A minibinder for a Bacteroidota 8-oxo-dGTP diphosphatase

On this 8-oxo-dGTP diphosphatase from Bacteroidota, we face a surface of strands and helices where oily side chains sit among charged ones. The chemical problem is to cover the oily groups without cutting the charges off from water or a partner. All structures and binding outcomes here are computed, not measured.

The target sequence: MIDVVAGIIWKDGRILLARRGKQKHLAGKWEFPGGKIELGESAEIALERELKEELSIQTRTEDFFDLNIHHYSSVSIKLQAYNSAYISGEICLSDHDKIEWVEIQDLLKYDFAEADIPLVYKLMQKFGYKDIN

Our starting binder, 70 residues long: MAREEDLSPESQKEFQEVDREHMEILKFEEEEMIEEGVDEGLAPIVPVSRQLEFREEVIEVLLERERRRR

A model of the two together, with the target as the first chain:
Amino acid sequence: MIDVVAGIIWKDGRILLARRGKQKHLAGKWEFPGGKIELGESAEIALERELKEELSIQTRTEDFFDLNIHHYSSVSIKLQAYNSAYISGEICLSDHDKIEWVEIQDLLKYDFAEADIPLVYKLMQKFGYKDIN
Amino acid sequence: MAREEDLSPESQKEFQEVDREHMEILKFEEEEMIEEGVDEGLAPIVPVSRQLEFREEVIEVLLERERRRR
């Protein structure tokens, strides 16, 4: 099982999404940015490190949001998701080829990696469209 | 093996909320598979093994957070 962390990065009520580059597994799929948790590293430290490495931004890890265990045919992913606050930095892409700041009601327009899909539904359930009365 | 009662009362409330919300999403996913014609004879349920796996891992995450705050 691979331990992965992802950031729900908020700015002005929108969430940062990143599209995987053509030289990566799942090229063209969208994801919440993050990466592998290294041995002996906390999820929070890993998230801040990965966001600095991948996007050149400084963030502060906030509340735990959700966990998803996704079973691919040969490997399983344990994905920990945290709310994250943008602090500073100009986004500079490395392994991703595109980013977008997305409103919650528009999340389903994006073709997400399968491991990220339950996070999308939780975000929409908790903050997006709710039944009226 | 970490258990729900090993958490502080505040973290127990957080765990219960996260667990409830996540189980609702897993049930929604099962319903989507049935509507797409996977199997008309099955009620949408989340397997017990998936529920236990999720619960154990969330408890561990919350316990690790408590250890860092001490």
């Amino acid at each position: 099982m691979i331990d992965v962390v992802a950031g729900i990065i908020w700015k002005d009520g929108r969430i940062l999404l990143a599209r995987r580059g053509k030289q990566k597994h799942l090229a063209g799929k969208w994801e919440f940015p993050g990466g592998k948790i290294e041995l002996g590293e906390s999820a929070e430290i890993a998230l801040e490190r990965e966001l600095k490495e991948e996007l050149s931004i400084q963030t502060r890890t906030e509340d735990f949001f959700d966990l998803n265990i996704h079973h691919y045919s040969s490997v399983s992913i344990k994905l920990q998701a945290y709310n994250s606050a943008y602090i500073s930095g100009e986004i500079c892409l490395s392994d991703h080829d595109k980013i977008e700041w997305v409103e919650i009601q528009d999340l389903l327009k994006y073709d997400f990696a399968e491991a990220d899909i339950p996070l999308v539904y939780k975000l929409m359930q908790k903050f997006g469209y709710k039944d009226i009365n | 093996m970490a258990r729900e009662e090993d958490l502080s009362p505040e973290s127990q409330k957080e765990f219960q909320e996260v667990d409830r919300e996540h189980m609702e999403i897993l049930k929604f996913e099962e319903e989507e598979m049935i509507e797409e014609g996977v199997d008309e004879g099955l009620a949408p349920i989340v397997p017990v093994s998936r529920q236990l796996e999720f619960r154990e891992e969330v408890i561990e995450v919350l316990l690790e957070r408590e250890r860092r705050r001490r």

The start has no reliably predicted binding pose. Each mutant is built on the best design so far, the baseline, and compared with it. Mutations are always in the binder.

Mutant 1. We change H to R at position 22, M to S at 23 and I to Y at 25, all in the first helix. The predicted interaction loses strength against the baseline. Neither design docks convincingly, so contacts cannot tell us why.

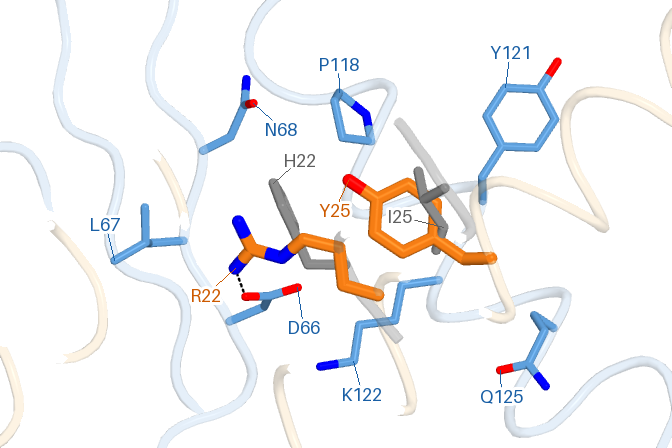
Positions 25 (I to Y) and 22 (H to R) near target D66 and Y121, with old side chains gray, new ones orange and target residues blue. The close-ups each come from a single predicted structure, whose polar contacts are dashed; the text goes by what most predictions agree on, which may be fewer bonds.

Mutant 2. E to D at position 29, with E to K at 57 and R to A at 68 in the second helix, probably impairs binding. Again there is no dependable pose to interpret, and we keep the start.

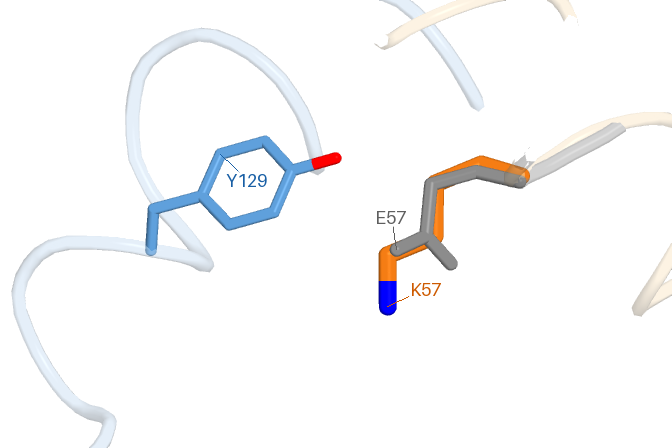
E to K at 57 with target Y129, the old binder overlaid on the new pose.

Mutant 3. Given H to R at position 22, E to P at loop position 40 and V to L at 58, predicted binding rises. A credible pose appears. Binder L58 rests on target F64 and L67, R22 grazes target L67 and N68, and P40 makes no lasting contact. Leucine's extra reach toward that oily patch may help, though no mutation is tested alone. All three enter the baseline.

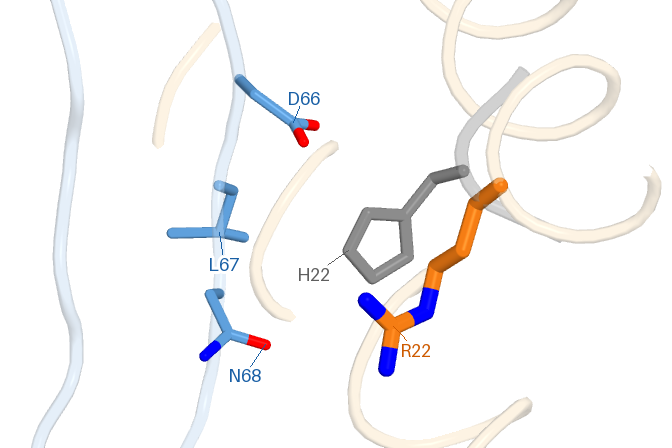
H to R at 22 beside target D66, L67 and N68.

Mutant 4. Judged against the baseline, E to Y at position 29, R to K at 50 and F to I at 54 confer diminished predicted binding. Position 29 stays on target Y121. Position 50 trades packing on target H71 for a hydrogen bond to the I69 backbone, and 54 shifts from target L67 to I69. Binder R22 gains a salt bridge to target D66, while V61 leaves target F64. These mixed changes point to no single culprit.

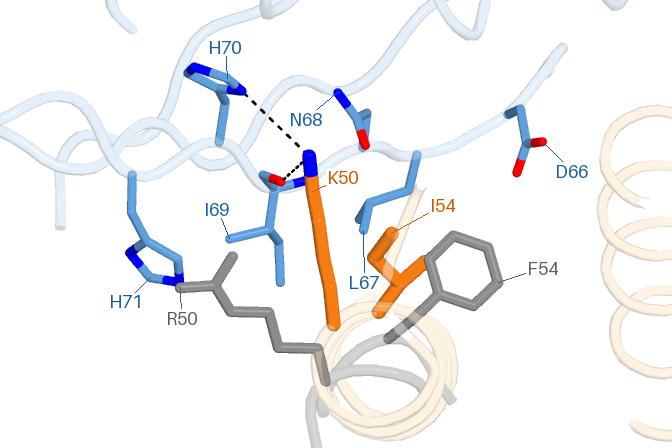
F to I at 54 and R to K at 50 along target D66 through H71.

Mutant 5. Applied together, F to E at position 28, E to D at 53 and L to G at 58 are predicted to be highly detrimental. The pose is no longer trustworthy. Aspartate may be too short for E53's hydrogen bond to target H71, while glycine removes the side chain covering target F64 and L67 and tends to loosen helices.

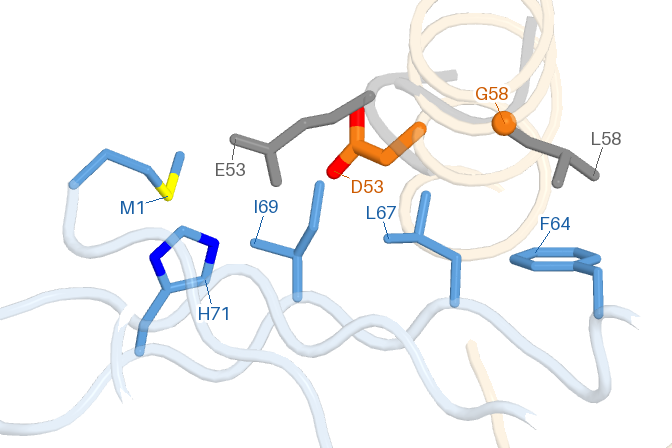
E to D at 53 and L to G at 58 with target F64, L67, I69 and H71.

Mutant 6. With E to W at position 24, E to R at 29 and E to F at 53, the modelled interaction loses a great deal of strength. No clear pose remains. These glutamates had, respectively, hydrogen-bonded to target Q125, leaned on Y121 and hydrogen-bonded to H71. Phenylalanine cannot replace that last bond, which may be part of the cost.

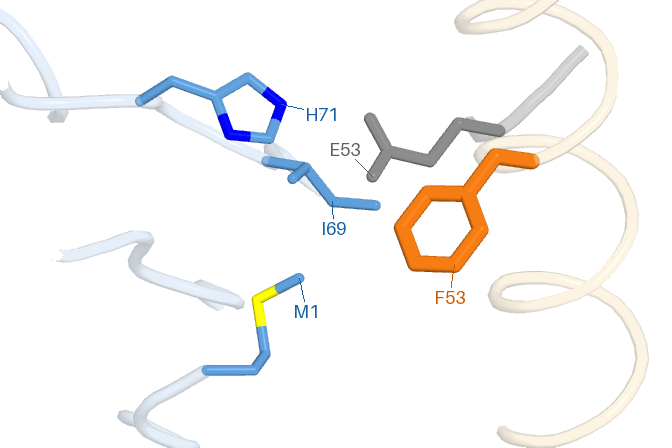
E to F at 53 near target I69 and H71.

Mutant 7. E to L at position 17 and E to K at 57 probably impair binding severely. Docking becomes uncertain. Binder E17 had no stable contact, but E57 lay against target I69 and formed a salt bridge with K78. Setting a lysine opposite that lysine is the likelier problem.

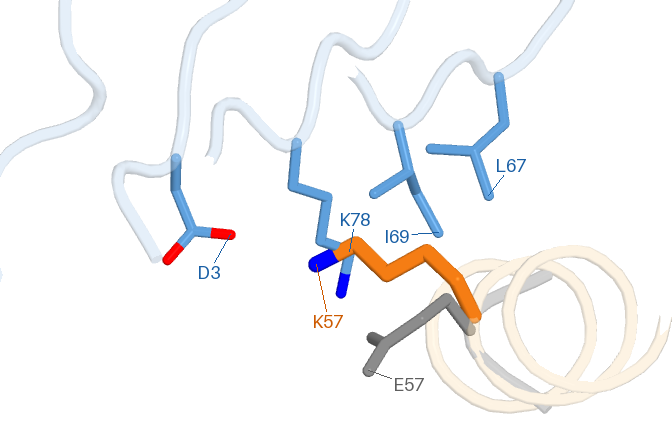
E to K at 57 near target I69 and K78, overlaid on the baseline pose.

Mutant 8. Given R to I at position 22 and V to A at 61, predicted binding drops sharply. The model settles on no firm pose. Binder R22 only skimmed target L67 and N68, while V61 sat on target F64 and Q80. Losing valine's bulk could matter, as could losing a positive charge near target D66.

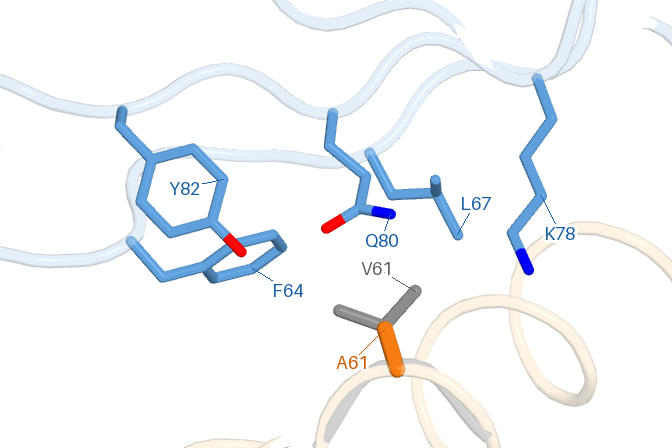
V to A at 61 near target F64 and Q80, overlaid on the baseline pose.

Mutant 9. Q to R at position 16, I to Y at 25 and E to A at 31 confer improved predicted binding. Positions 16 and 31 stay clear of the target. Where I25 touched target K122, Y25 spreads across D66, P118, Y121, K122 and Q125 and hydrogen-bonds to D66, although binder L58 loses target L67. The broad ring plausibly drives the gain. It was also in mutant 1, so it may need an already docked binder to help. We carry all three forward.

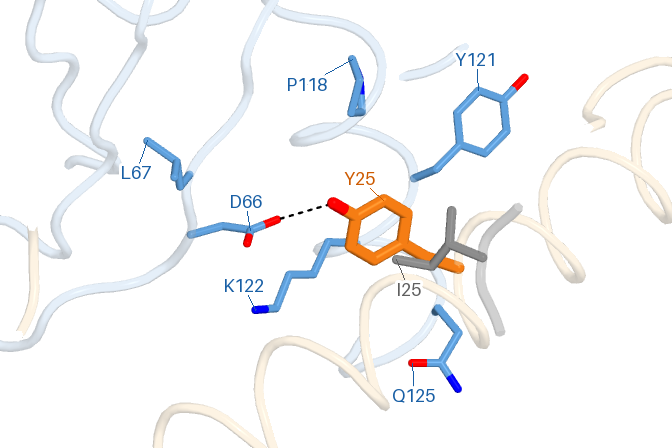
I to Y at 25 among target D66, P118, Y121, K122 and Q125.

Mutant 10. E to K at position 53, V to L at 61 and R to S at 65 are predicted to be very damaging. We lose a reliable pose. Binder R65 only brushed target F64, so I suspect the others: lysine cannot accept a hydrogen bond from target H71, and leucine may fit poorly against target F64 and Q80.

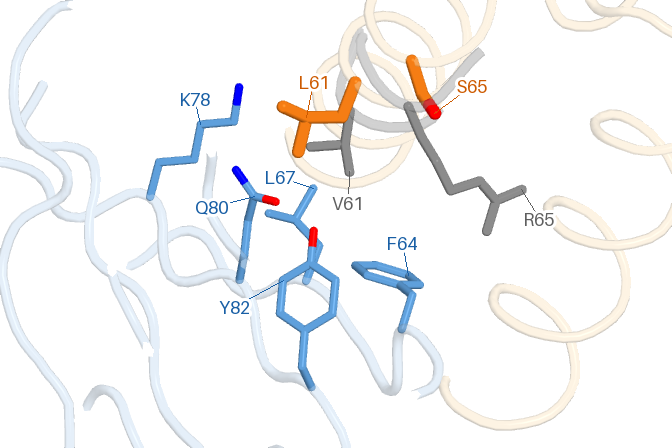
V to L at 61 and R to S at 65 near target F64 and Q80, overlaid on the baseline pose.

Mutant 11. With E to K at position 14, E to D at 24 and F to S at 54, the computed interaction weakens greatly. Its pose becomes doubtful. The glutamates made only glancing contact with target F64 and Q125, whereas F54 covered target L67. Small, polar serine probably leaves that leucine exposed.

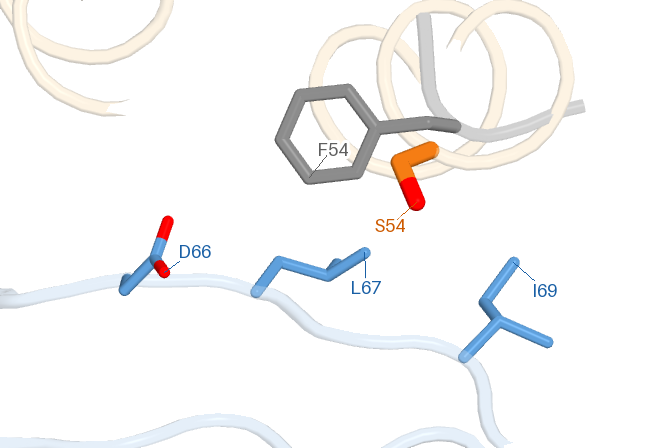
F to S at 54 near target D66, L67 and I69.

Mutant 12. E to R at position 32 and F to I at 54 probably improve binding greatly. Position 32 moves from target Y121 to L108, and I54 extends its packing from target L67 to N68 and I69. Binder R22 forms a salt bridge with target D66, and the loop's I45 and V46 reach target Y121 and P118. Binder Y25 gives up its hydrogen bond to target D66, and R50 leaves target H71. Compact isoleucine may let the binder seat better, but it also appeared in the weaker mutant 4, so credit belongs to the pair. Both join the baseline.

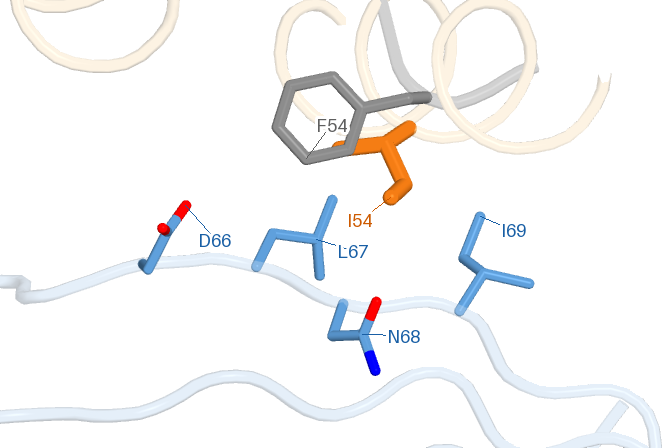
F to I at 54 against target L67, N68 and I69.

Mutant 13. Given V to L at position 18, Y to I at 25 and E to S at 29, predicted binding drops. Positions 18 and 29 keep target F64 and Y121, but I25 misses target P118 and Q125, which the tyrosine reached. Binder E21 and I54 also lose packing on target K122 and L67, respectively. This is consistent with the ring's breadth being useful.

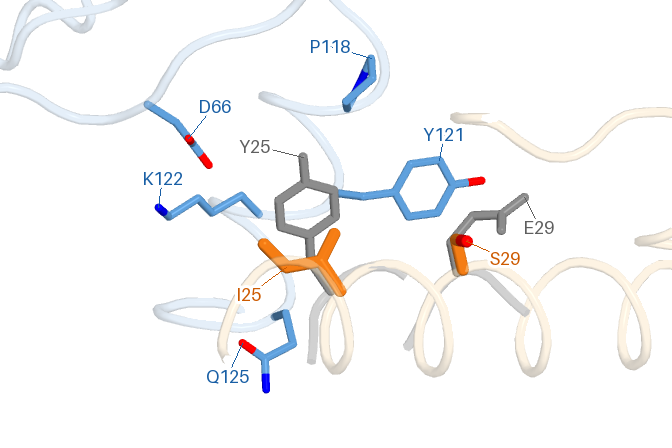
Y to I at 25 and E to S at 29 near target P118, Y121 and Q125.

Mutant 14. E to N at position 24 and R to E at 50 confer essentially no change in predicted binding. Position 24 still just grazes target Q125. Binder R50 had hydrogen-bonded to target H70 and the I69 backbone; E50 simply rests on H71. New packing, of binder F28 on target Y129 and E53 on target I69, may compensate. The baseline stays.

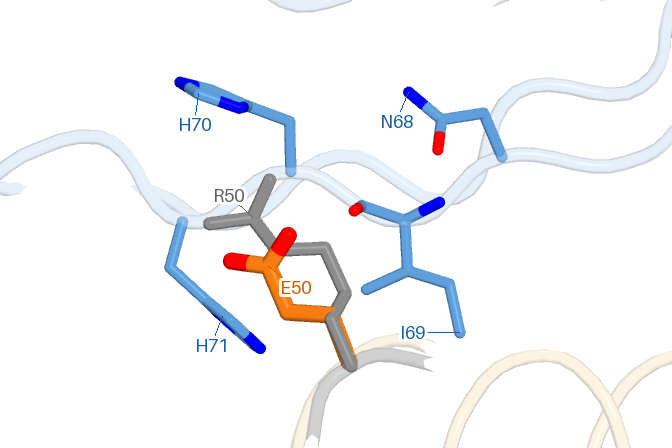
R to E at 50 beside target I69, H70 and H71.

Mutant 15. E to A at position 29, I to F at 54 and R to M at 65 are predicted to be detrimental. Binder A29 keeps target Y121, and position 65 remains peripheral. F54 retains target L67 but loses N68 and I69. Binder Y25 regains its hydrogen bond to target D66, while R22 loses its salt bridge there. Much of mutant 12's rearrangement is undone, suggesting that isoleucine supports it.

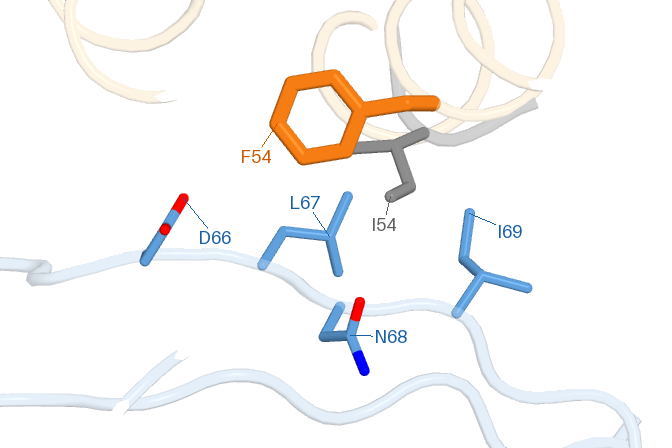
I to F at 54 against target L67, N68 and I69.

Mutant 16. With R to W at position 50 and E to Y at 53, the predicted interaction loses much of its strength. No convincing pose survives. The old side chains hydrogen-bonded along target I69, H70 and H71. Since mutant 14 tolerates losing R50, aromatic crowding or the loss of E53 seems the likelier cause.

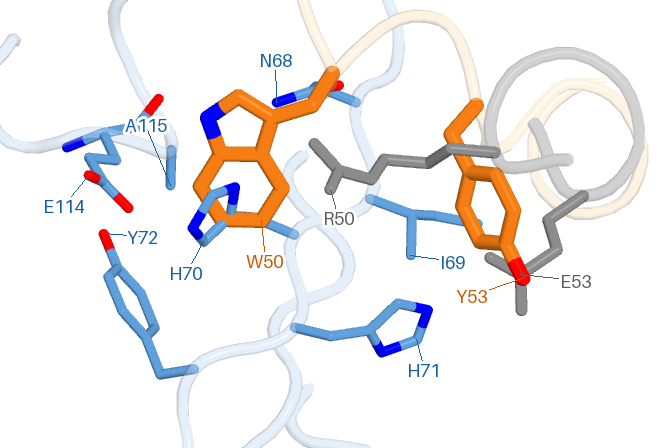
R to W at 50 and E to Y at 53 near target H70 and H71, overlaid on the baseline pose.

Mutant 17. E to Q at position 24, Y to E at 25 and R to Q at 68 probably impair binding badly. The pose is again uncertain. Binder E24 hardly met target Q125, and R68 lay on target S42. I suspect position 25 most, where a charge replaces the ring spanning target P118, Y121, K122 and Q125.

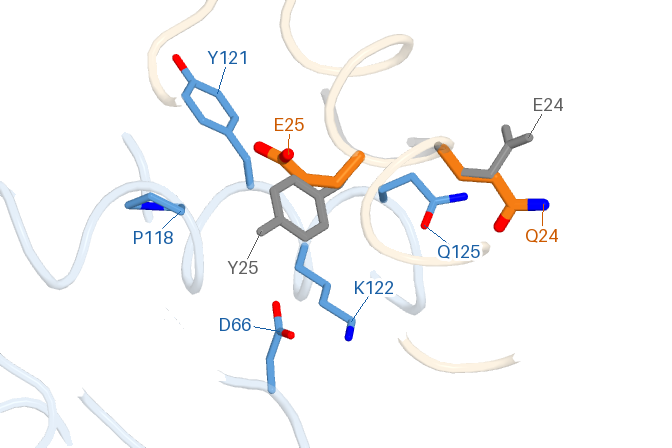
Y to E at 25 and E to Q at 24 near target Y121, K122 and Q125.

Mutant 18. Given V to Y at position 18, R to W at 32 and R to Q at 68, predicted binding drops steeply. The model cannot place the binder with confidence. The old residues sat on target F64, L108 and S42, respectively. The rings may be too bulky, but Q68 is shared with mutant 17 and could contribute to both losses.

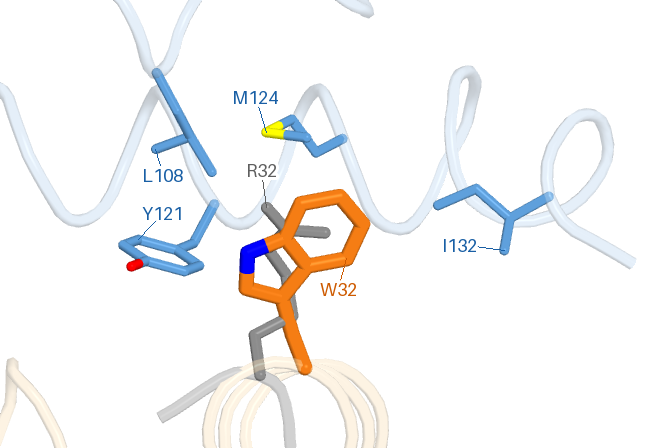
R to W at 32 near target L108, Y121 and M124.

Mutant 19. E to R at position 21, Y to M at 25 and R to G at 69 confer much diminished predicted binding. No dependable pose emerges. Binder E21 formed salt bridges with target K122 and K126, which would likely repel arginine. Methionine also gives up the ring at 25, while R69 only skirted target E44.

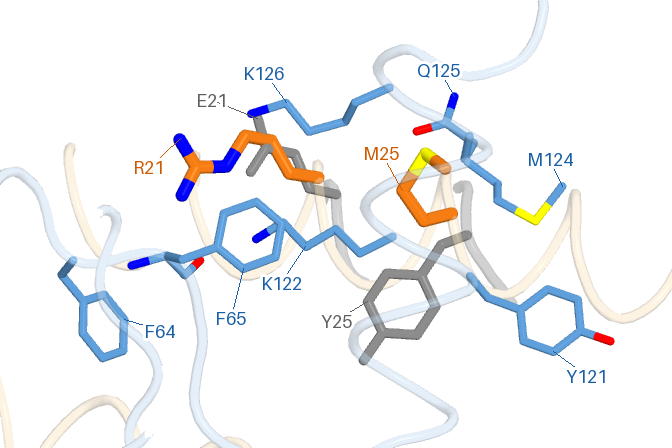
E to R at 21 and Y to M at 25 near target K122 and K126, overlaid on the baseline pose.

The best design is mutant 12, which includes the mutations of mutants 3 and 9. It has a confidently modelled interface and far better predicted binding than the start.

Its sequence: MAREEDLSPESQKEFREVDRERMEYLKFEEARMIEEGVDPGLAPIVPVSRQLEIREELIEVLLERERRRR

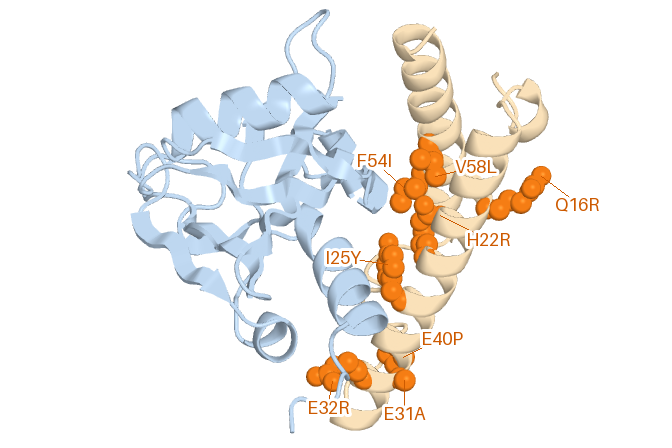
The final complex, with the target pale blue, the binder pale orange and side chains that differ from the start as orange spheres.

So what does this target want? Our mutations come in groups, so single assignments remain inferences. Over the target's F64 and L67 to I69, the predictions favor medium-sized aliphatic side chains: binder V18, I54 and L58, with V61 nearby on target Q80. Against the target helix carrying Y121, they favor broad rings, binder Y25 and F28, supported by E29 and the loop's I45 and V46, with R32 on target L108.

Around this packing, they favor complementary polar groups: binder E21 for target K122 and K126, R22 for target D66, E57 for target K78, and E53 for target H71. Positions 24 and 50 appear to allow some polar substitutions. The predictions argue against positive charges facing the target's lysines, tiny side chains at 54, 58 or 61, losing the ring at 25, and bulky aromatics at 18, 32, 50 or 53.